User: The target is glycine cleavage system protein H from Lentisphaerota: MQIPKNLLYTIEHAWARKNGNTVVIGITDNLQEMLESIEEVELPHKGDELFIGDNCVSIQHPGGFYDLPAPLTGRVTRVNPAIRTSPELVQTSPYKEGWLFEMEFDDSDELEMLLDQATYIEEAEREL
The starting minibinder is: MSERERERRRLERMLPILHRLLFRAQGYAADADGEERERLEEQIEKYIAFIRSTEEKLAALDQ

Predicted starting complex, target first:
């Protein structure tokens, strides 16, 4: 299982790809594997205001629901239209076609709180 | 919501996250050595500085 090198991460298993003044958000391969199968994904809506740590995505799996905390404070700019009809993309292509939403971020210092690849791998291994 | 209230809410959410990250890094550093320990100690210093800055900003908003 490969963890992309050029992304930022949270200990709650979100990844963030910076794209200028926005970030694209998804879940890591580790998380989708822990959930076993993903039945449904509830995304935020374009224009939603998020605060770091607020639940912003709800993922239905056999064990119940996993609520993903927002990695940053800001506004949702777009959501992946494929996820509603094809939630399995989150499992088969978590870092590409399975992206969840894009947001603007208010303060770049919050990006500095996110984990690099090496730190995320260590955190994920130690939680197990 | 006002800009002041928005900033307070943001900072209040940052603090527990920073404390959790600091606590975890300190725990890992205790068992680490070499380059891993040095990197963890750098992270610890960074988190401490963020916590201090965040607390100062919150205190300023409470004026």
């Amino acid at each position: 299982m490969q963890i992309p090198k050029n992304l930022l991460y949270t200990i709650e298993h979100a990844w963030a790809r910076k794209n200028g003044n926005t970030v694209v958000i998804g879940i890591t391969d580790n998380l989708q594997e822990m959930l076993e199968s993903i039945e449904e994904v509830e995304l935020p809506h374009k224009g939603d205001e998020l605060f770091i740590g607020d639940n912003c995505v709800s993922i239905q799996h056999p064990g119940g629901f996993y609520d993903l905390p927002a990695p940053l404070t800001g506004r949702v700019t777009r959501v992946n239209p494929a996820i509603r009809t094809s939630p399995e993309l989150v499992q088969t292509s978590p870092y590409k076609e399975g992206w969840l939403f894009e947001m603007e971020f208010d303060d770049s210092d919050e990006l500095e709180m996110l984990l690099d690849q090496a730190t995320y791998i260590e955190e994920a291994e130690r939680e197990l | 919501m006002s800009e002041r209230e928005r900033e307070r809410r943001r900072l209040e959410r940052m603090l527990p996250i920073l404390h959790r990250l600091l606590f975890r890094a300190q725990g890992y550093a205790a068992d680490a050595d070499g380059e891993e320990r040095e990197r963890l100690e750098e992270q610890i210093e960074k988190y401490i500085a963020f916590i201090r800055s965040t607390e100062e900003k919150l205190a300023a908003l409470d004026q």
Where do they meet?

Model: The binder's two helices cover a largely acidic surface. Helix 1 runs from the target's Phe51, Ile52 and Asp54, past Asp107, Glu110 and Met113, to Glu123 and Arg126. Helix 2 meets the target's Asp109, Glu112, Thr119 and Glu122. Every structure and binding effect here is computed, not measured.

User: Will the target be bound less tightly after Y28H?

Model: No, more tightly, the prediction says. Near the end of binder helix 1, Tyr28 lies against the target's Glu123 and Arg126 and hydrogen-bonds to Glu123. His28 keeps these contacts and adds a hydrogen bond to Arg126. A ring that can both donate and accept may suit these oppositely charged neighbours. This mutant becomes the working design.

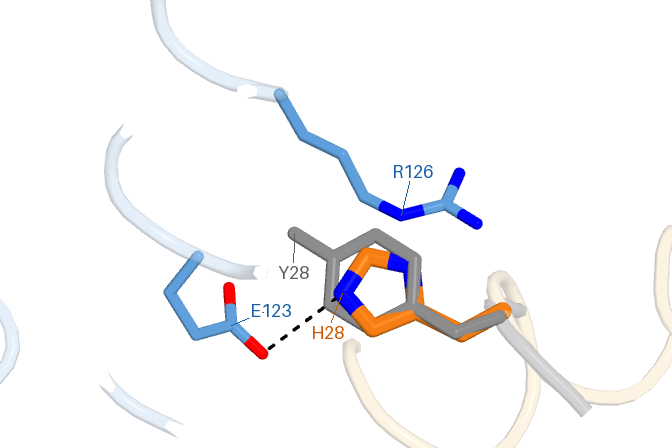
Y28H beside the target's Glu123 and Arg126, with the old side chain gray, the new one orange and target residues blue. These views use one predicted model apiece and draw its polar contacts as dashes; some don't hold up in repeat predictions, and the text doesn't count them.

User: How does the R24P mutant bind compared with the working design?

Model: Far more weakly, in the model. The binder's Arg24 forms a salt bridge with target Glu123, while proline makes no lasting contact. Binder Met14 and Arg20 also lose their packing on target Met113 and Ile11, which suggests that proline distorts helix 1.

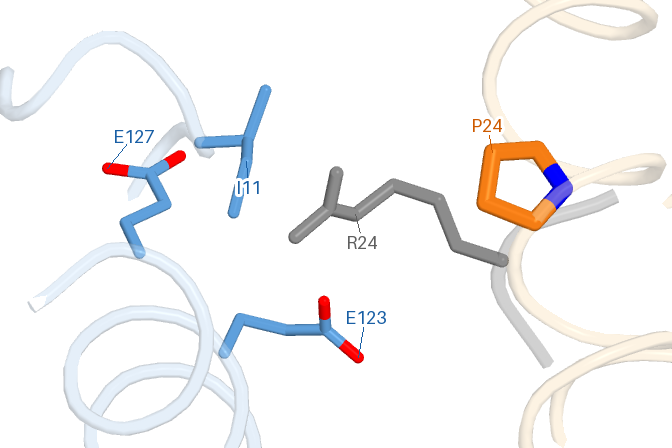
R24P with the target's Ile11, Glu123 and Glu127.

User: Does R10K make the binder stick better?

Model: No, predicted binding is worse. The binder's Arg10 pairs with the target's Asp107, Asp109 and Glu110. Lysine packs in the same place but pairs only with Asp107. Arginine's broad guanidinium group probably spans this acidic cluster better than a compact amino group can.

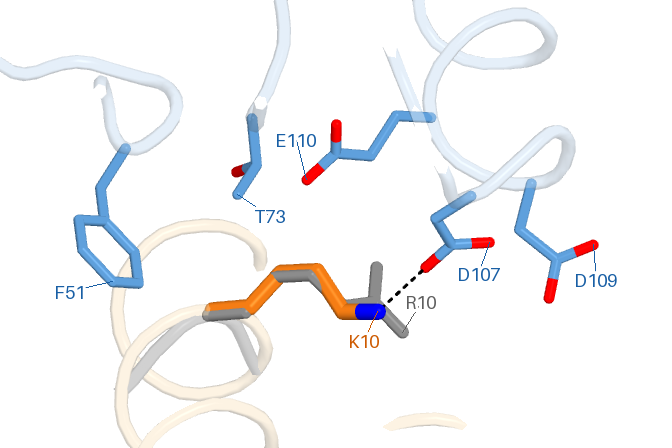
R10K among the target's Asp107, Asp109 and Glu110.

User: Is the effect of R10H+R39P on affinity positive, negative or null?

Model: Strongly negative in the prediction, with no reliable placement of the binder. The swaps remove binder Arg10 from the acidic cluster and binder Arg39 from its salt bridge with target Glu122. Histidine is shorter and mostly neutral, and proline may disrupt helix 2, so either could be responsible.

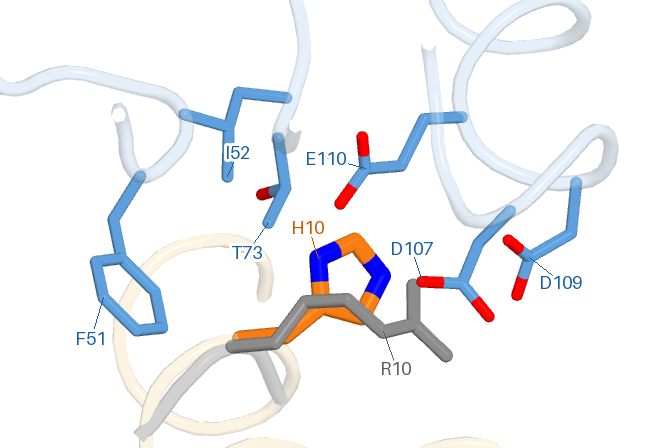
R10H laid onto the earlier design's pose, near the target's Asp107, Asp109 and Glu110.

User: Will L21K+R24H loosen the hold on the target?

Model: Yes, the predicted hold is much looser, and the binding position is again uncertain. Binder Leu21 rests on target Met113, where lysine would bring a charge to a nonpolar contact. Histidine is also unlikely to replace Arg24's salt bridge with target Glu123. Their effects cannot be separated.

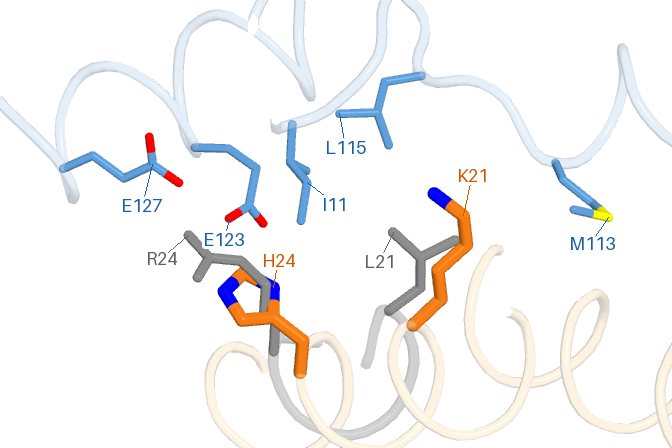
L21K+R24H near the target's Met113 and Glu123.

User: Describe how I17Y+R24L binds relative to the working design.

Model: It is predicted to bind far more weakly. Binder Ile17 sits between target Ile52 and Met113. Tyrosine leaves Met113, reaching toward target Gly53 and hydrogen-bonding to Glu12. Binder Leu24 touches target Ile11 but cannot pair with Glu123. The new contacts apparently fail to make up for the old.

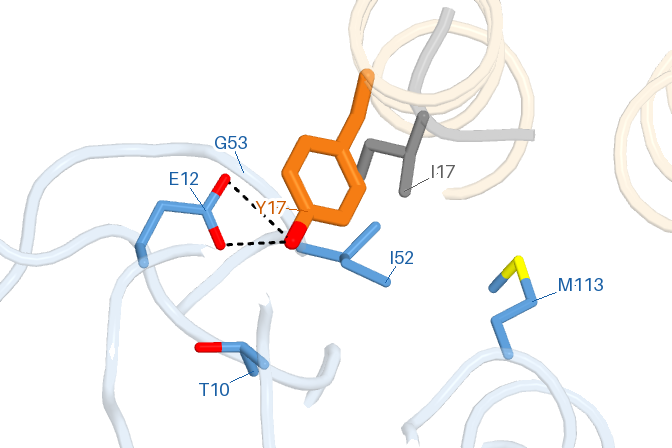
I17Y with the target's Glu12, Ile52, Gly53 and Met113.

User: Does R13H improve binding?

Model: No, modelled binding becomes much worse. In helix 1, histidine keeps Arg13's packing on target Phe51 and Ile52, but the salt bridge to Asp54 becomes a hydrogen bond. Farther along, binder Arg20 and His28 lose packing on target Ile11 and Glu123. These modest changes do not clearly explain so large a drop.

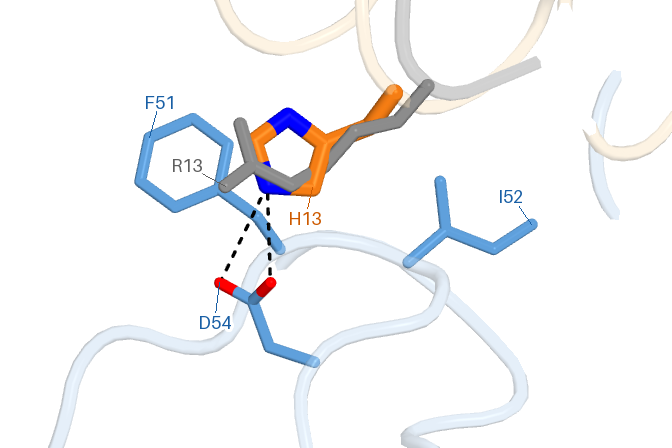
R13H beside the target's Phe51, Ile52 and Asp54.

User: Is E7N+I17L positive, negative or null for affinity?

Model: The computed effect is strongly negative. Asn7 removes a binder negative charge near target Asp107, which looks harmless, and binder Leu17 still touches target Ile52 and Met113. However, binder Arg10 loses its salt bridge to target Glu110. The helix may sit differently, though neither swap is isolated.

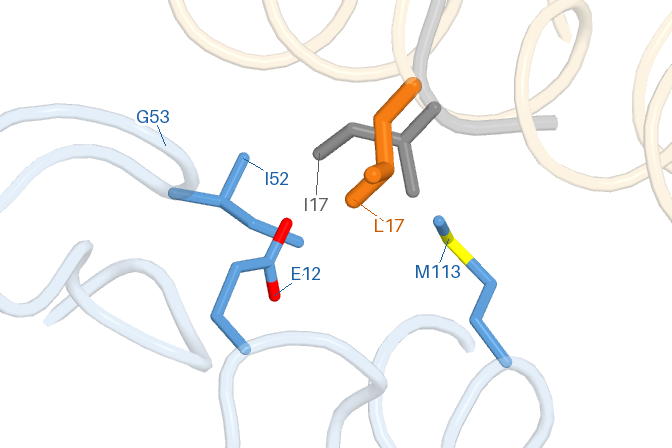
I17L with the target's Ile52 and Met113.

User: Will the target be held less tightly after E7R+R9L?

Model: Yes, much less tightly by prediction. The binder's new Arg7 finds no stable partner, despite target Asp107 nearby. Binder Leu9 keeps Arg9's contact with target Phe51 but loses the salt bridge to Asp54, and binder Arg10 again parts from target Glu110. Moving a positive charge evidently need not preserve its usefulness.

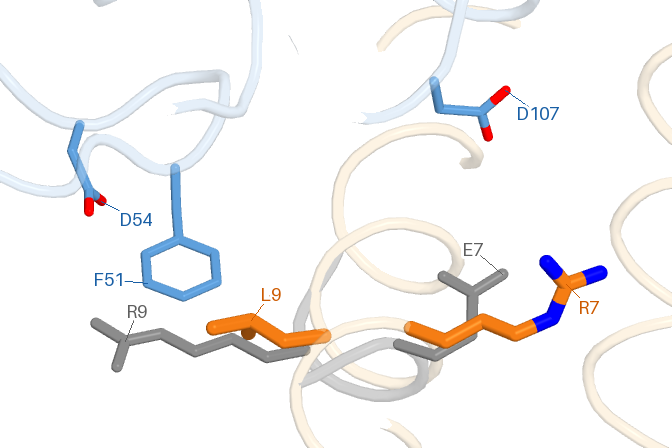
E7R+R9L near the target's Phe51, Asp54 and Asp107.

User: How does I17L+F50Y compare with the working design?

Model: Its predicted binding is far weaker. Binder Leu17 now touches only target Ile52, losing Met113. On helix 2, Tyr50 gains a hydrogen bond to target Glu112 but gives up Phe50's contact with Asp109. Both mutants containing Leu17 fare poorly, hinting that isoleucine's shape matters, but each carries another swap.

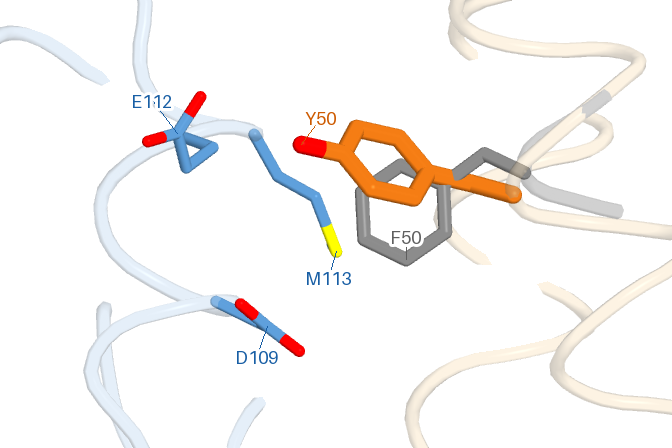
F50Y with the target's Asp109, Glu112 and Met113.

User: Does R39K+F50L help the binder stick?

Model: Yes, it improves predicted binding and becomes the working design. Binder Lys39 loses the salt bridge to target Glu122, and Leu50 keeps only Glu112 of the target residues that Phe50 touches. Meanwhile binder Met14 gains contact with target Asp109. A smaller residue 50 might let the helices settle differently, but the contacts do not explain the gain or assign it to either swap.

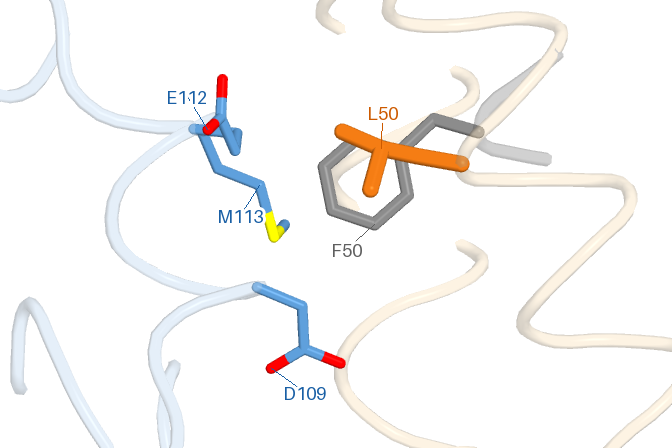
F50L with the target's Asp109, Glu112 and Met113.

User: Which way does D31N+L50V move affinity, if at all?

Model: Sharply downward, in the model. Neither Asp31 nor Asn31 of the binder makes a lasting target contact here. Val50 loses leucine's contact with target Glu112, and binder Met14 leaves target Asp109. Valine is shorter and less suited to helices, which may contribute, though Asn31 cannot be excluded.

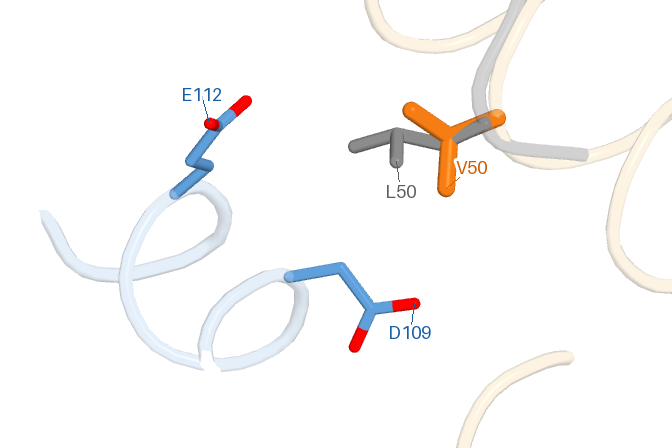
L50V near the target's Asp109 and Glu112.

User: Will G27A weaken binding?

Model: No, predicted binding is about equally tight. Neither glycine nor alanine at this helix 1 position engages the target, so the extra methyl group seems to matter little. The working design keeps Gly27.

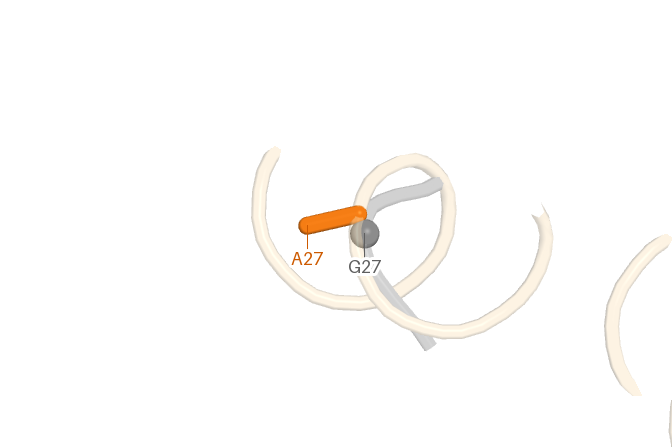
G27A, with no target residue close enough to be drawn.

User: Describe how R13H+H28Y binds against the working design.

Model: It is predicted to bind about as well, and is not carried forward. Binder His13 again trades the salt bridge with target Asp54 for a hydrogen bond. Binder Tyr28 packs against target Glu123 and Arg126 without histidine's hydrogen bonds. The earlier results would suggest a loss, so these positions seem to depend on the rest of the design.

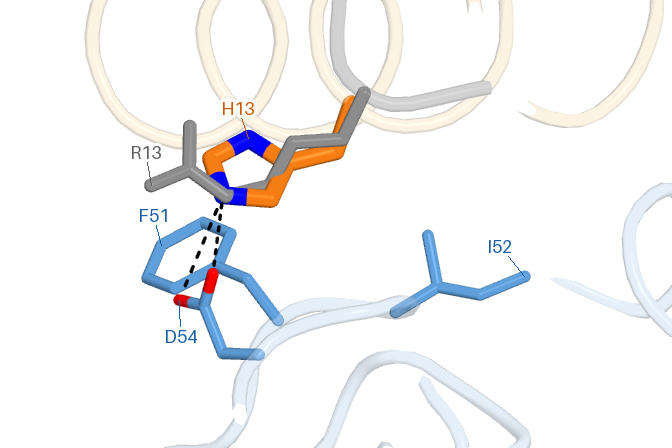
R13H with the target's Phe51, Ile52 and Asp54.

User: Does L40Y+Q43M make the binder stick better?

Model: Yes, predicted binding improves, making this the working design. On binder helix 2, Leu40 has no stable target contact, whereas Tyr40 lies against target Thr119 and Glu122 and hydrogen-bonds to Glu122. Met43 replaces glutamine's hydrogen bond to Thr119 with packing. Binder Lys39 also pairs with target Glu122. Fuller coverage of this target helix plausibly explains the gain, with credit going to the pair.

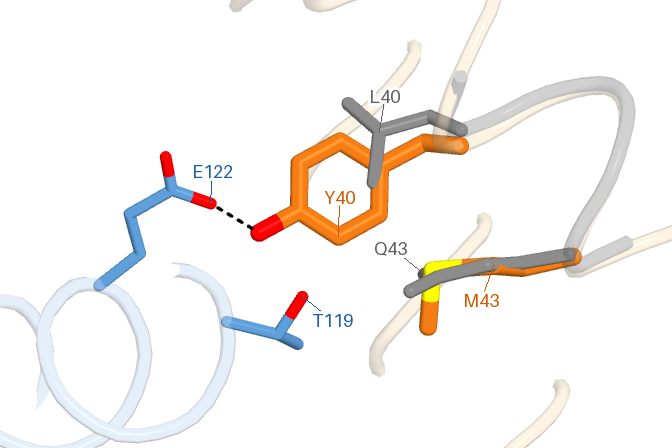
L40Y+Q43M against the target's Thr119 and Glu122.

User: Is the effect of R13K positive, negative or null?

Model: Essentially null, by prediction. Binder Lys13 keeps the salt bridge to target Asp54 and touches Phe51 instead of Ile52. The working design retains arginine.

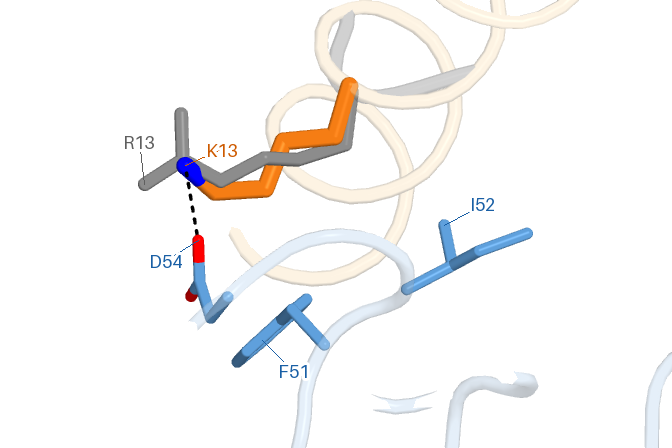
R13K beside the target's Phe51, Ile52 and Asp54.

User: Will the target be bound less tightly after R13A?

Model: No, about equally tightly in the model, so Arg13 stays. Binder Ala13 only grazes target Ile52 and cannot pair with Asp54. That salt bridge thus appears dispensable in this design, perhaps because binder Arg9 also reaches Asp54.

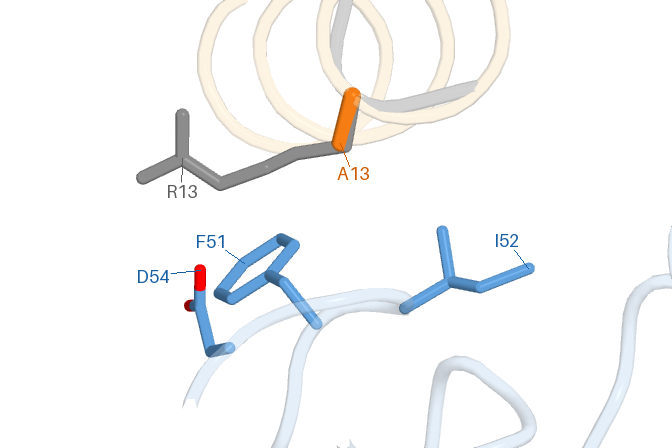
R13A near the target's Phe51, Ile52 and Asp54.

User: How does L21F bind compared with the working design?

Model: Far more weakly, according to the prediction. Binder Phe21 touches target Met113 as leucine does, but binder Arg10 and Met14 lose their salt bridge and packing, respectively, with target Asp109. The larger ring may push helix 1 out of position.

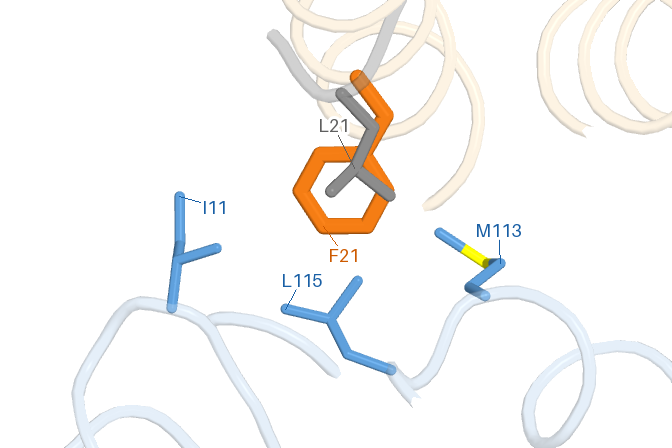
L21F with the target's Ile11, Met113 and Leu115.

User: Which design comes out best overall?

Model: The one carrying Y28H+R39K+L40Y+Q43M+F50L, which has a confidently modelled interface and far better predicted binding than the start.
Its sequence is: MSERERERRRLERMLPILHRLLFRAQGHAADADGEEREKYEEMIEKYIALIRSTEEKLAALDQ

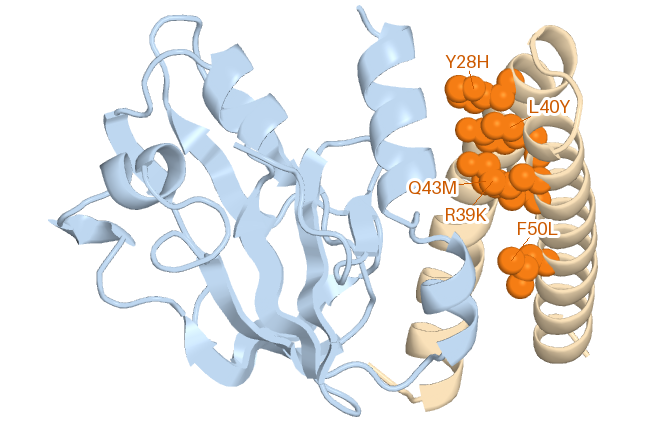
The final complex, with the target pale blue, the binder pale orange and side chains that differ from the start as orange spheres.

User: What does this target want from a binder?

Model: The predictions favor well-placed positive charges around a snug nonpolar centre. The clearest case is binder Arg10 in the target's Asp107, Asp109 and Glu110 cluster, where even lysine falls short. Binder Arg9 and Arg24, facing target Asp54 and Glu123, also look worth keeping, although their swaps involve other changes or proline. At the centre, binder Met14, Ile17, Leu18 and Leu21 cover target Met113, with isoleucine favored at 17 and leucine at 21.

Along the target's Thr119 to Arg126 stretch, the predictions favor binder Tyr40 with Met43, and His28 in at least one context. Binder Leu50 with Lys39 is also favored, for unclear reasons. Binder position 27 tolerates alanine, and position 13 tolerates lysine or alanine in the best design, although histidine there can be costly.

The modelled results argue against proline within the helices, against bulky rings or charge at binder positions 17 and 21, and against assuming that any added positive charge will find a partner on this acidic surface.